An exposed β-strand poses a mixed chemical problem. Its backbone offers hydrogen bonds that demand precise geometry, while the side chains around it may be greasy, acidic or basic, and any polar group stripped of water needs a new partner. The site on Immunity protein 50 from Sphingomonadales combines such strands with neighboring loops, and the binder here is a 126-residue nanobody.

The target sequence: MSGEKHPKLENVDLDTSYVLGVIYDDVSLTLEMDFHLLEGHPRFEHTDAEEGCYRKGFIRFSDMEDLRLKKTRAADSADLDLSVIESATLDGEYFHMLGGWGEIELTASSIRIAID

The starting nanobody: EVQLVESGGGLVQPGGSLRLSCAASGRTSTLFLEAWYRQAPGKGRELVAGIDFSGDTEYADSVKGRFTISRDNAKNTLYLQMNSLRPEDTAVYYCAASNEIPLVGNPFAESEMKYWGQGTLVTVSS

In silico complex, binder last:
Amino acid sequence: MSGEKHPKLENVDLDTSYVLGVIYDDVSLTLEMDFHLLEGHPRFEHTDAEEGCYRKGFIRFSDMEDLRLKKTRAADSADLDLSVIESATLDGEYFHMLGGWGEIELTASSIRIAID
Amino acid sequence: EVQLVESGGGLVQPGGSLRLSCAASGRTSTLFLEAWYRQAPGKGRELVAGIDFSGDTEYADSVKGRFTISRDNAKNTLYLQMNSLRPEDTAVYYCAASNEIPLVGNPFAESEMKYWGQGTLVTVSS
């Protein structure tokens, strides 16, 4: 569960969202996401599905410092769903995520969030 | 961006060995995935071997135990050591890479690779 809210993450539960991919280029790290939207979010739609409301989007970090990426070892990942988030924290410029894929840690002065 | 150039192909007898090289230039520090694919005459292009940024490897069943993928980070070079070569290994071999890693599906699917070399021909023939 994230602590301090980014405005775009209001009524979004990151810990029950999914990470679908990771893209790294010269200037940014982008997490492709399936965001778990809670009631009260502008994009929230009621659904017959029991799992809740999910919308694709991304989190893009730019102007990063101290980027650390650690992949879960193949032997340890045999039974893991790699897209599952165990914990995600966005606290000001600091981001930490642990999940089936591995661990991401960084500080970024530019954070953009889009929910489709 | 990233540019990839293969070398080391040629004509070799069955049972022989070759080592392919793929020199990478550009923003290579952004790469998560690197791989070798091959395309035999009249066939589709298939994965031979892949390696990710953490060093985990994947091999096609047809080459396991005979081929080894490796990487020299200091030289920005990907290698494919091919031993015990057979006539059915005859193909154009391609180096490929991606700065993306999908966490759903097969990360070494051909469609996930973003950068490709132009290929080097390996012929295994008596």
């Amino acid at each position: 569960m994230s602590g301090e809210k980014h405005p775009k993450l209001e009524n979004v539960d990151l810990d029950t969202s999914y990470v679908l991919g990771v893209i790294y280029d010269d200037v940014s790290l982008t997490l492709e996401m399936d965001f778990h939207l809670l009631e009260g979010h502008p994009r929230f739609e009621h659904t017959d599905a029991e799992e809740g409301c999910y919308r694709k989007g991304f989190i893009r970090f730019s102007d990063m410092e101290d980027l650390r990426l650690k992949k879960t070892r193949a032997a340890d990942s045999a039974d893991l769903d790699l897209s599952v988030i165990e914990s995600a924290t966005l606290d000001g410029e600091y981001f930490h995520m642990l999940g089936g894929w591995g661990e991401i840690e960084l500080t970024a002065s530019s954070i953009r969030i889009a929910i489709d | 961006e990233v540019q990839l150039v293969e070398s080391g192909g040629g004509l070799v007898q069955p049972g022989g060995s070759l080592r392919l090289s793929c020199a990478a230039s550009g923003r290579t520090s952004t790469l998560f995935l690197e791989a070798w694919y091959r395309q035999a005459p009249g066939k589709g292009r298939e994965l031979v071997a892949g390696i990710d940024f953490s060093g985990d490897t994947e091999y096609a069943d047809s080459v396991k135990g005979r081929f080894t993928i490796s990487r020299d980070n200091a030289k920005n070079t990907l290698y494919l050591q091919m031993n015990s070569l057979r006539p059915e290994d005859t193909a154009v071999y391609y180096c490929a890479a991606s700065n993306e890693i999908p966490l759903v599906g097969n990360p070494f699917a051909e469609s996930e690779m973003k950068y490709w070399g132009q290929g080097t021909l390996v012929t295994v023939s008596s």

Residues are numbered sequentially along each chain, not by an antibody scheme. All structures and binding effects here are computed, and would need experiments to confirm them.

The first mutant combines T30H and D56V. In the binder's CDR1 loop, T30 rests against target Y24 and D25, while D56 in CDR2 forms a salt bridge with target K71 and a hydrogen bond to the backbone of A74. Swap in this pair and the nanobody ends up a far weaker predicted binder. No reliable bound arrangement emerges. Valine cannot make aspartate's polar interactions and histidine may crowd its neighbors, so either could be responsible.

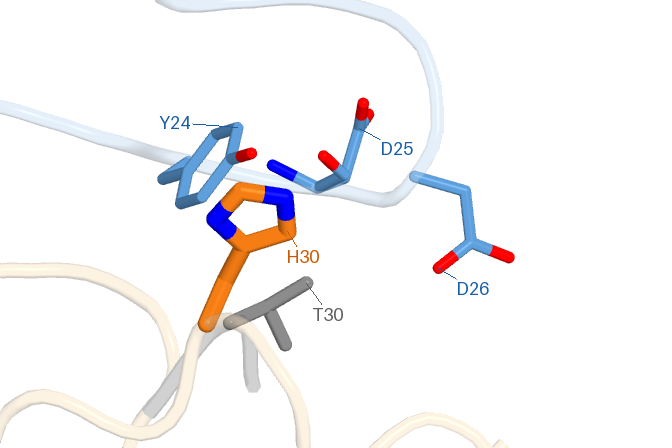
T30H laid onto the earlier design's pose, with the old side chain gray, the new one orange, and target Y24, D25 and D26 blue. Dashes in these pictures mark polar contacts in a single prediction; the text follows the consensus of the predictions, so the two can differ.

R27K and F32W both alter CDR1, where R27 pairs with target D26 and F32 sits against target V22, Y24 and L69. The prediction is a large regression from the starting design, with no trustworthy placement on the target. Lysine preserves the charge, which makes the bulkier tryptophan the likelier culprit, though the two are not separated.

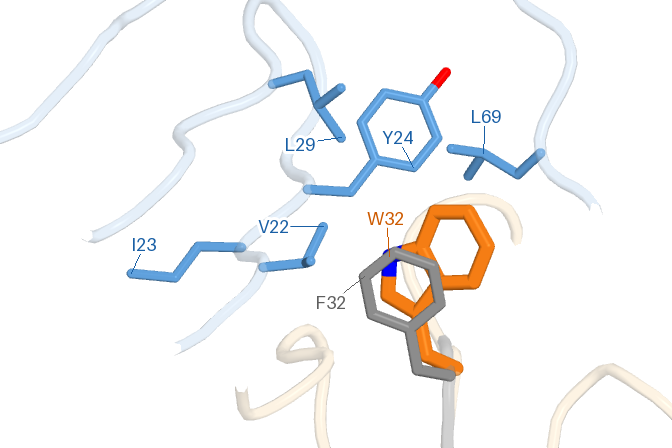
F32W laid onto the earlier design's pose, among target V22, I23, Y24 and L69.

L103Y changes a CDR3 leucine that nestles against target V19, L20 and W101 and shares a backbone hydrogen bond with L20. For this mutant, predicted affinity declines sharply. The complex is too uncertain to assign new contacts. Plausibly, a long, rigid ring with a polar tip cannot fit the hydrophobic space that leucine occupies.

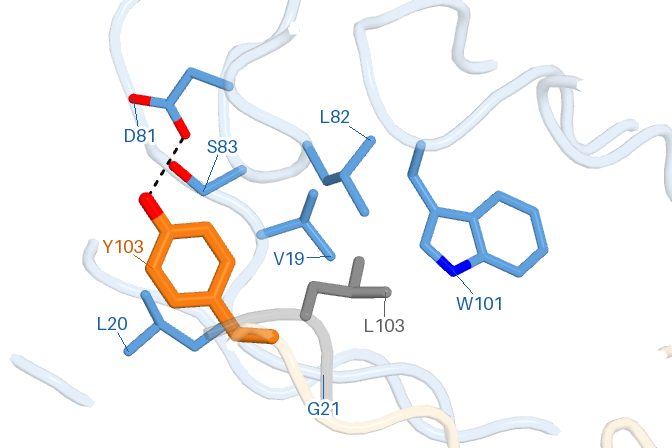
L103Y with target V19, L20, L82 and W101.

N99R and E100V lie earlier in CDR3. N99 hydrogen-bonds to the backbone of target Y24, and E100 lies against target I23. When the pair is evaluated, the computed verdict is strongly unfavorable, and no dependable binding mode appears. Arginine may disrupt the close approach to the target strand, but valine's share is unknown.

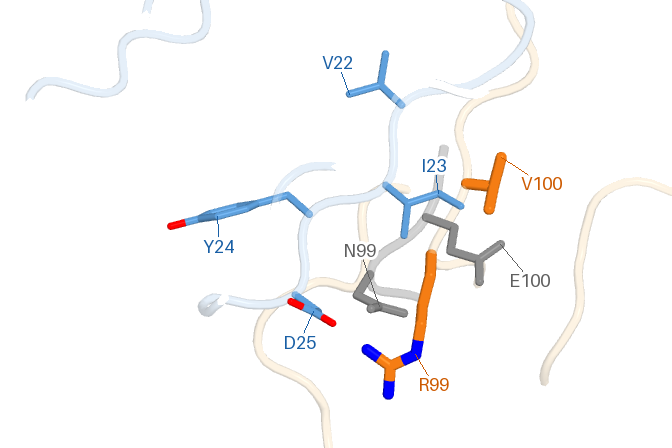
N99R and E100V beside target V22, I23, Y24 and D25.

E100Y alone replaces that same glutamate next to target I23. The binder bearing it is predicted to engage the target more tightly than the starting design does. Tyrosine keeps the I23 contact, reaches target G21 and E32, and hydrogen-bonds to E32. The likely benefit is broader packing, together with removal of a negative charge near a target carboxylate. E100Y is carried forward in the best design so far.

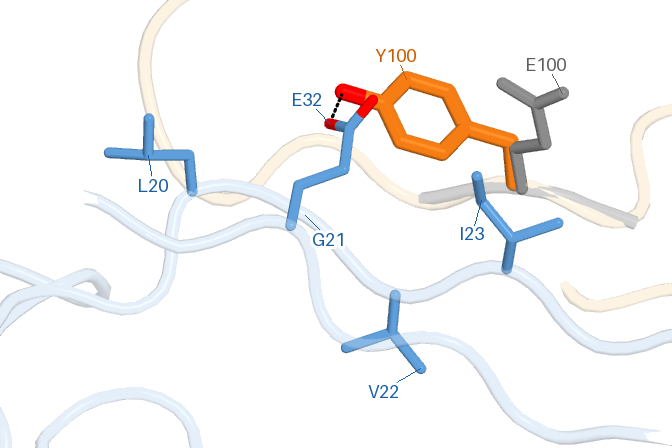
E100Y with target G21, I23 and E32.

R27I and T30V put hydrophobic side chains where the binder meets target D26, Y24 and D25. This mutant's modelled engagement likely remains steady. I27 makes no lasting contact, and V30 touches only Y24, suggesting that the salt bridge to D26 and the threonine hydroxyl contribute little. Salt bridges often barely repay the cost of displacing water. Neither mutation is kept.

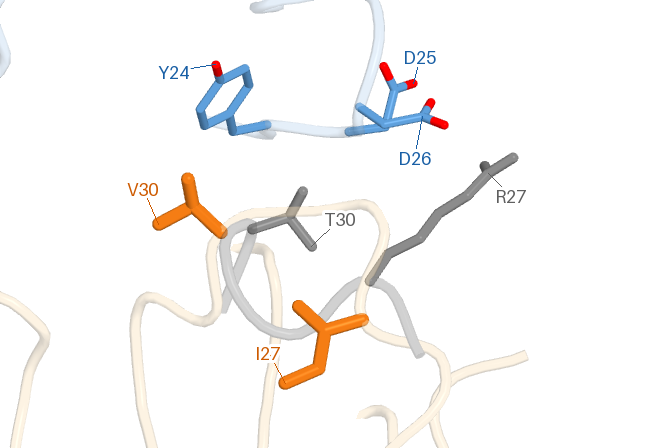
T30V and R27I near target Y24, D25 and D26.

D56H and Y100W alter two loops. D56 holds target K71 and A74, while Y100 meets target G21, I23 and E32. Make both swaps and the binder is expected to be much weaker than the best design so far. It has no well-defined position on the target. Histidine lacks the negative charge that complements K71, and tryptophan lacks tyrosine's hydroxyl, so both are suspects.

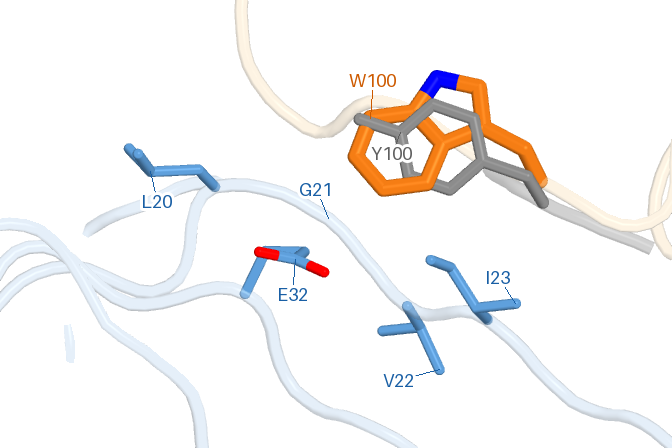
Y100W with target G21, I23 and E32.

S29D and F32Y add polar groups to CDR1. S29 only grazes target Y24, whereas F32 contacts target V22, I23, Y24 and L69. The computed result is a steep step down from the best design so far, and the bound geometry is unresolved. Burying a hydroxyl in this largely nonpolar patch may be costly, although the new aspartate could also hurt.

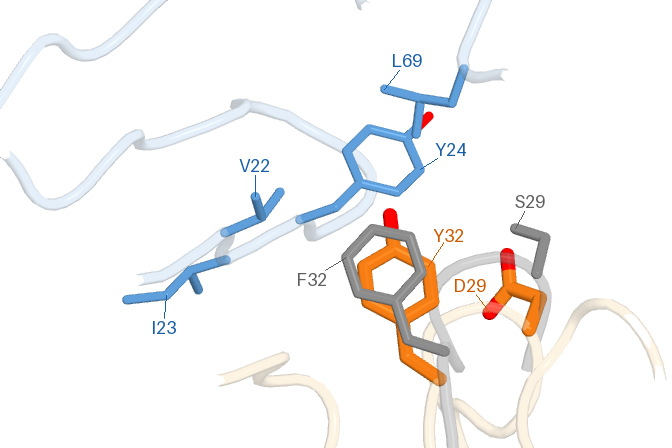
F32Y and S29D with target V22, I23, Y24 and L69.

I101E and L103Q change two CDR3 residues whose backbones pair with the target strand. Binder I101 bonds to and rests on target V22; L103 bonds to target L20 and also touches V19, L82 and W101. For this mutant, predicted affinity falls a long way, leaving no credible complex to inspect. Both replacements can still make backbone hydrogen bonds in principle, so the likely problem is putting charged or polar side chains against a greasy surface.

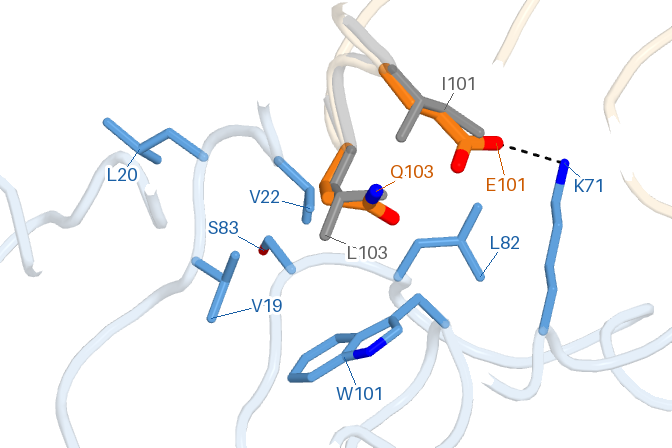
L103Q and I101E with target V19, L20, V22, L82 and W101.

D52K and N99H replace a CDR2 aspartate that forms a salt bridge with target K71 and the asparagine bonded to target Y24. On evaluation, the predicted effect is heavily unfavorable. The binder cannot be placed with confidence. Lysine would face another positive charge, and histidine may not reproduce asparagine's hydrogen-bond geometry; either could account for the loss.

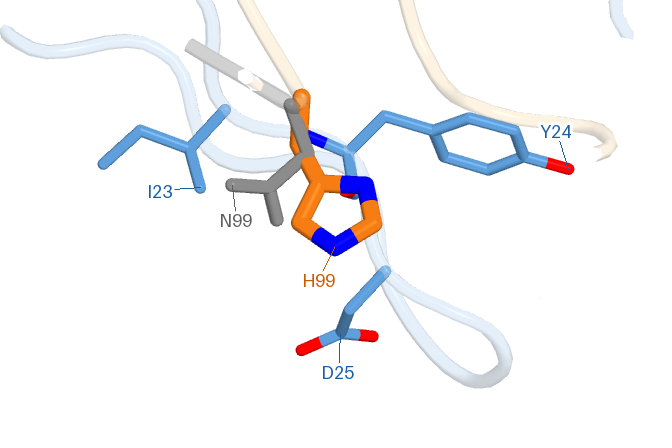
N99H laid onto the earlier design's pose, beside target I23, Y24 and D25.

Y100K and F108Y are both in CDR3. Y100 hydrogen-bonds to target E32 and covers G21 and I23, while F108 has no persistent target contact. The binder bearing both is predicted to hold the target more tightly than the best design so far. K100 keeps the I23 contact and forms a salt bridge with E32, and Y108 still makes no steady contact. Lysine's hydrocarbon stem and charged tip seem well matched to this spot, although an indirect contribution from F108Y cannot be excluded. Both are carried forward.

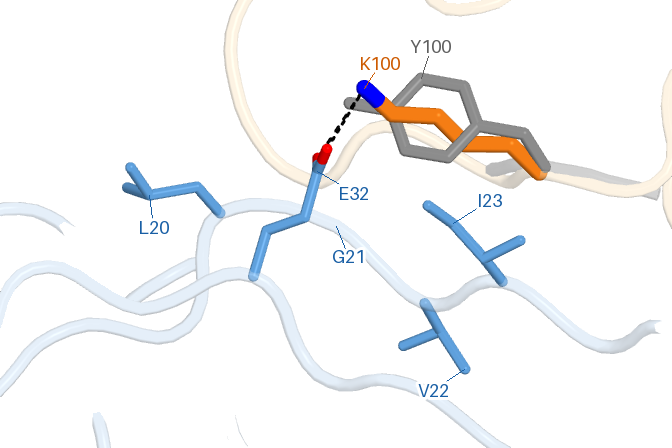
Y100K with target G21, I23 and E32.

R27N and I101L come next. In the current design, R27 touches target D26 without a salt bridge, and binder I101 pairs with the backbone of target V22 while leaning on target W101. Engagement likely intensifies, according to the prediction. N27 hydrogen-bonds to D26, and L101 retains both of isoleucine's interactions. Elsewhere, binder D56 and L103 gain contact with target R73 and G21 respectively, while binder T30 and F53 lose contact with target D26 and W101. This suggests a small resettling of the interface that cannot be credited to either mutation alone. Both are kept.

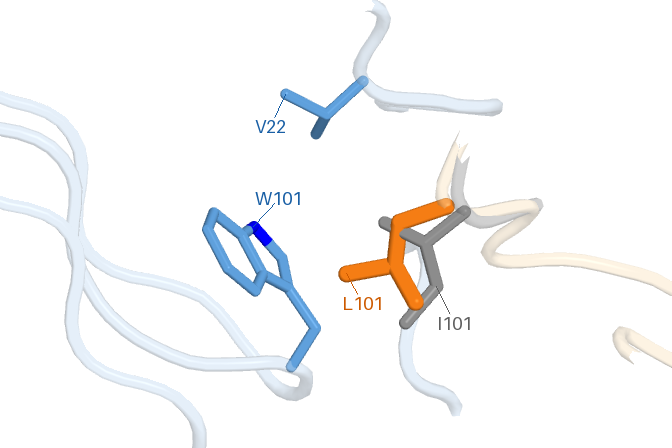
Binder I101L with target V22 and W101.

N27R and S54A change the asparagine bonded to target D26 and a CDR2 serine lying against target K71. Swap them in and the nanobody is predicted to bind about as well as the best design so far. R27 forms a salt bridge with D26, and A54 still touches K71. Unless the effects cancel, neither the choice of partner for D26 nor the serine hydroxyl matters much. The design keeps N27 and S54.

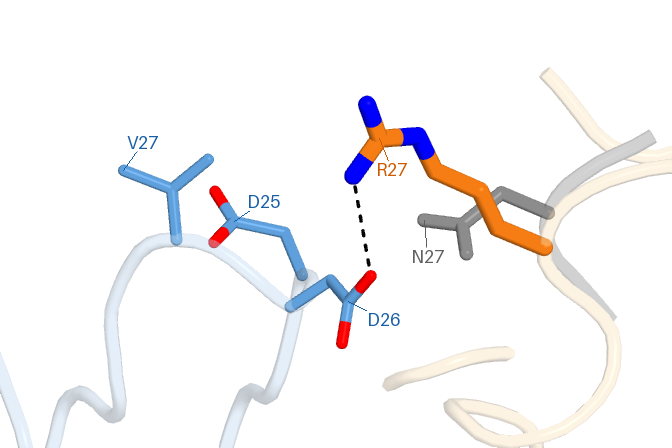
Binder N27R near target D25, D26 and V27.

T30D alters the CDR1 threonine that rests on target Y24 and D25. The prediction is a regression from the best design so far. D30 keeps Y24 but loses D25. Valine lost that contact too without an evident penalty, so the better explanation is probably repulsion from the acidic target pair D25 and D26.

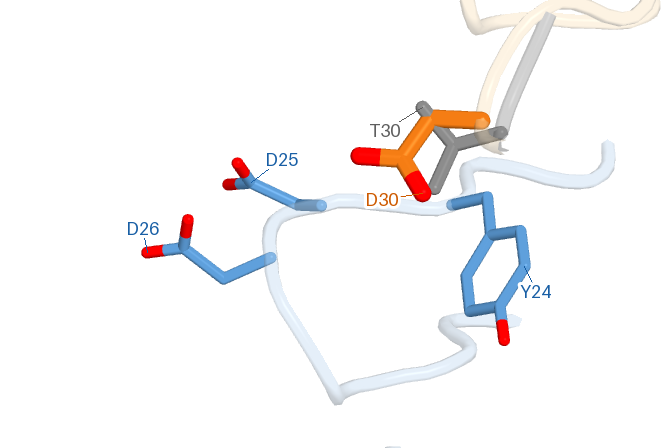
T30D beside target Y24, D25 and D26.

S54Y and D56Y put two aromatic rings into CDR2. S54 touches target K71, and D56 now forms salt bridges with both K71 and R73 while bonding to the backbone of A74. For this mutant, computed affinity drops steeply. Y54 still contacts K71, but Y56 merely brushes R73. Loss of the aspartate's network is the likely cause, in keeping with the other mutants that replace it, though each of those also carries a second mutation.

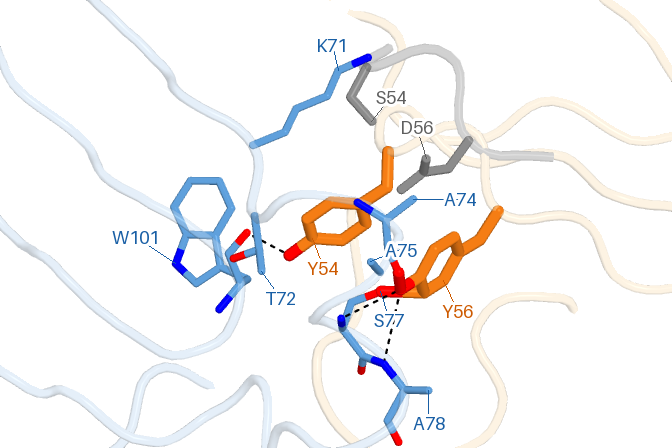
D56Y and S54Y with target K71, T72, A74 and W101.

F53Y and V104G change a CDR2 phenylalanine set against target K71 and a CDR3 valine that only skims target L20 and S83. The predicted effect on binding is strongly unfavorable. Y53 makes only glancing contacts with target L69, K70, K71 and W101, and G104 just reaches L20. Binder D56 also loses its salt bridge to R73 and its packing against R73 and A74. The added hydroxyl may displace CDR2, or glycine may loosen CDR3.

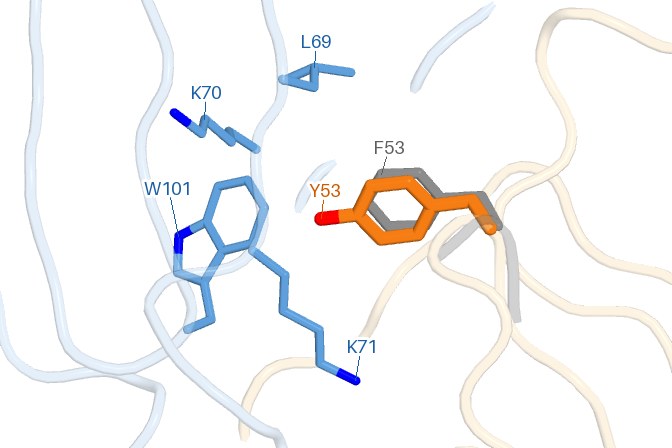
F53Y with target L69, K70, K71 and W101.

The best design overall carries R27N, E100K, I101L and F108Y relative to the start, and is predicted to bind far better.

Its sequence: EVQLVESGGGLVQPGGSLRLSCAASGNTSTLFLEAWYRQAPGKGRELVAGIDFSGDTEYADSVKGRFTISRDNAKNTLYLQMNSLRPEDTAVYYCAASNKLPLVGNPYAESEMKYWGQGTLVTVSS

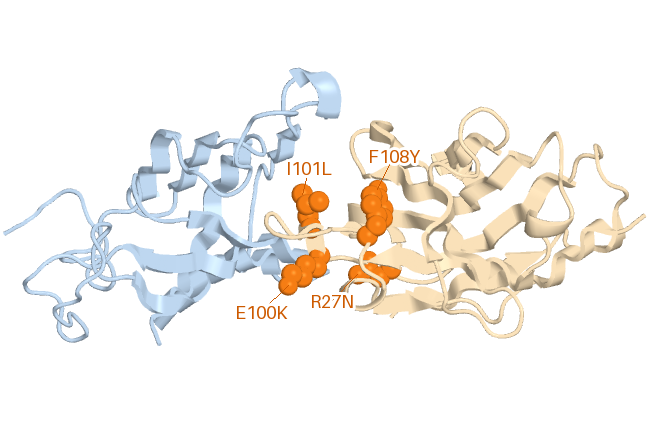
The final complex, with the target pale blue, the binder pale orange, and side chains that differ from the start as orange spheres.

The predictions favor a binder whose CDR3 runs along the target strand, with N99, L101 and L103 making backbone hydrogen bonds to target Y24, V22 and L20. They favor asparagine at binder position 99, an aliphatic side chain at 101, leucine at 103, and phenylalanine at 32 and 53. Position 100 does best with a residue that can lie across target I23 and offer E32 a hydrogen-bond donor or a positive charge. In CDR2, aspartates at 52 and 56 complement target K71, with D56 also reaching R73 and A74. Binder position 27 appears permissive, and 54 accepts serine or alanine.

The clearest things to avoid are tyrosine at binder position 103 and negative charge at 30 or 100, near the target's own acids. Paired mutations also argue, less directly, against removing the CDR2 aspartates, enlarging the two phenylalanines, or placing polar side chains on the hydrophobic surface around target V19, V22 and W101.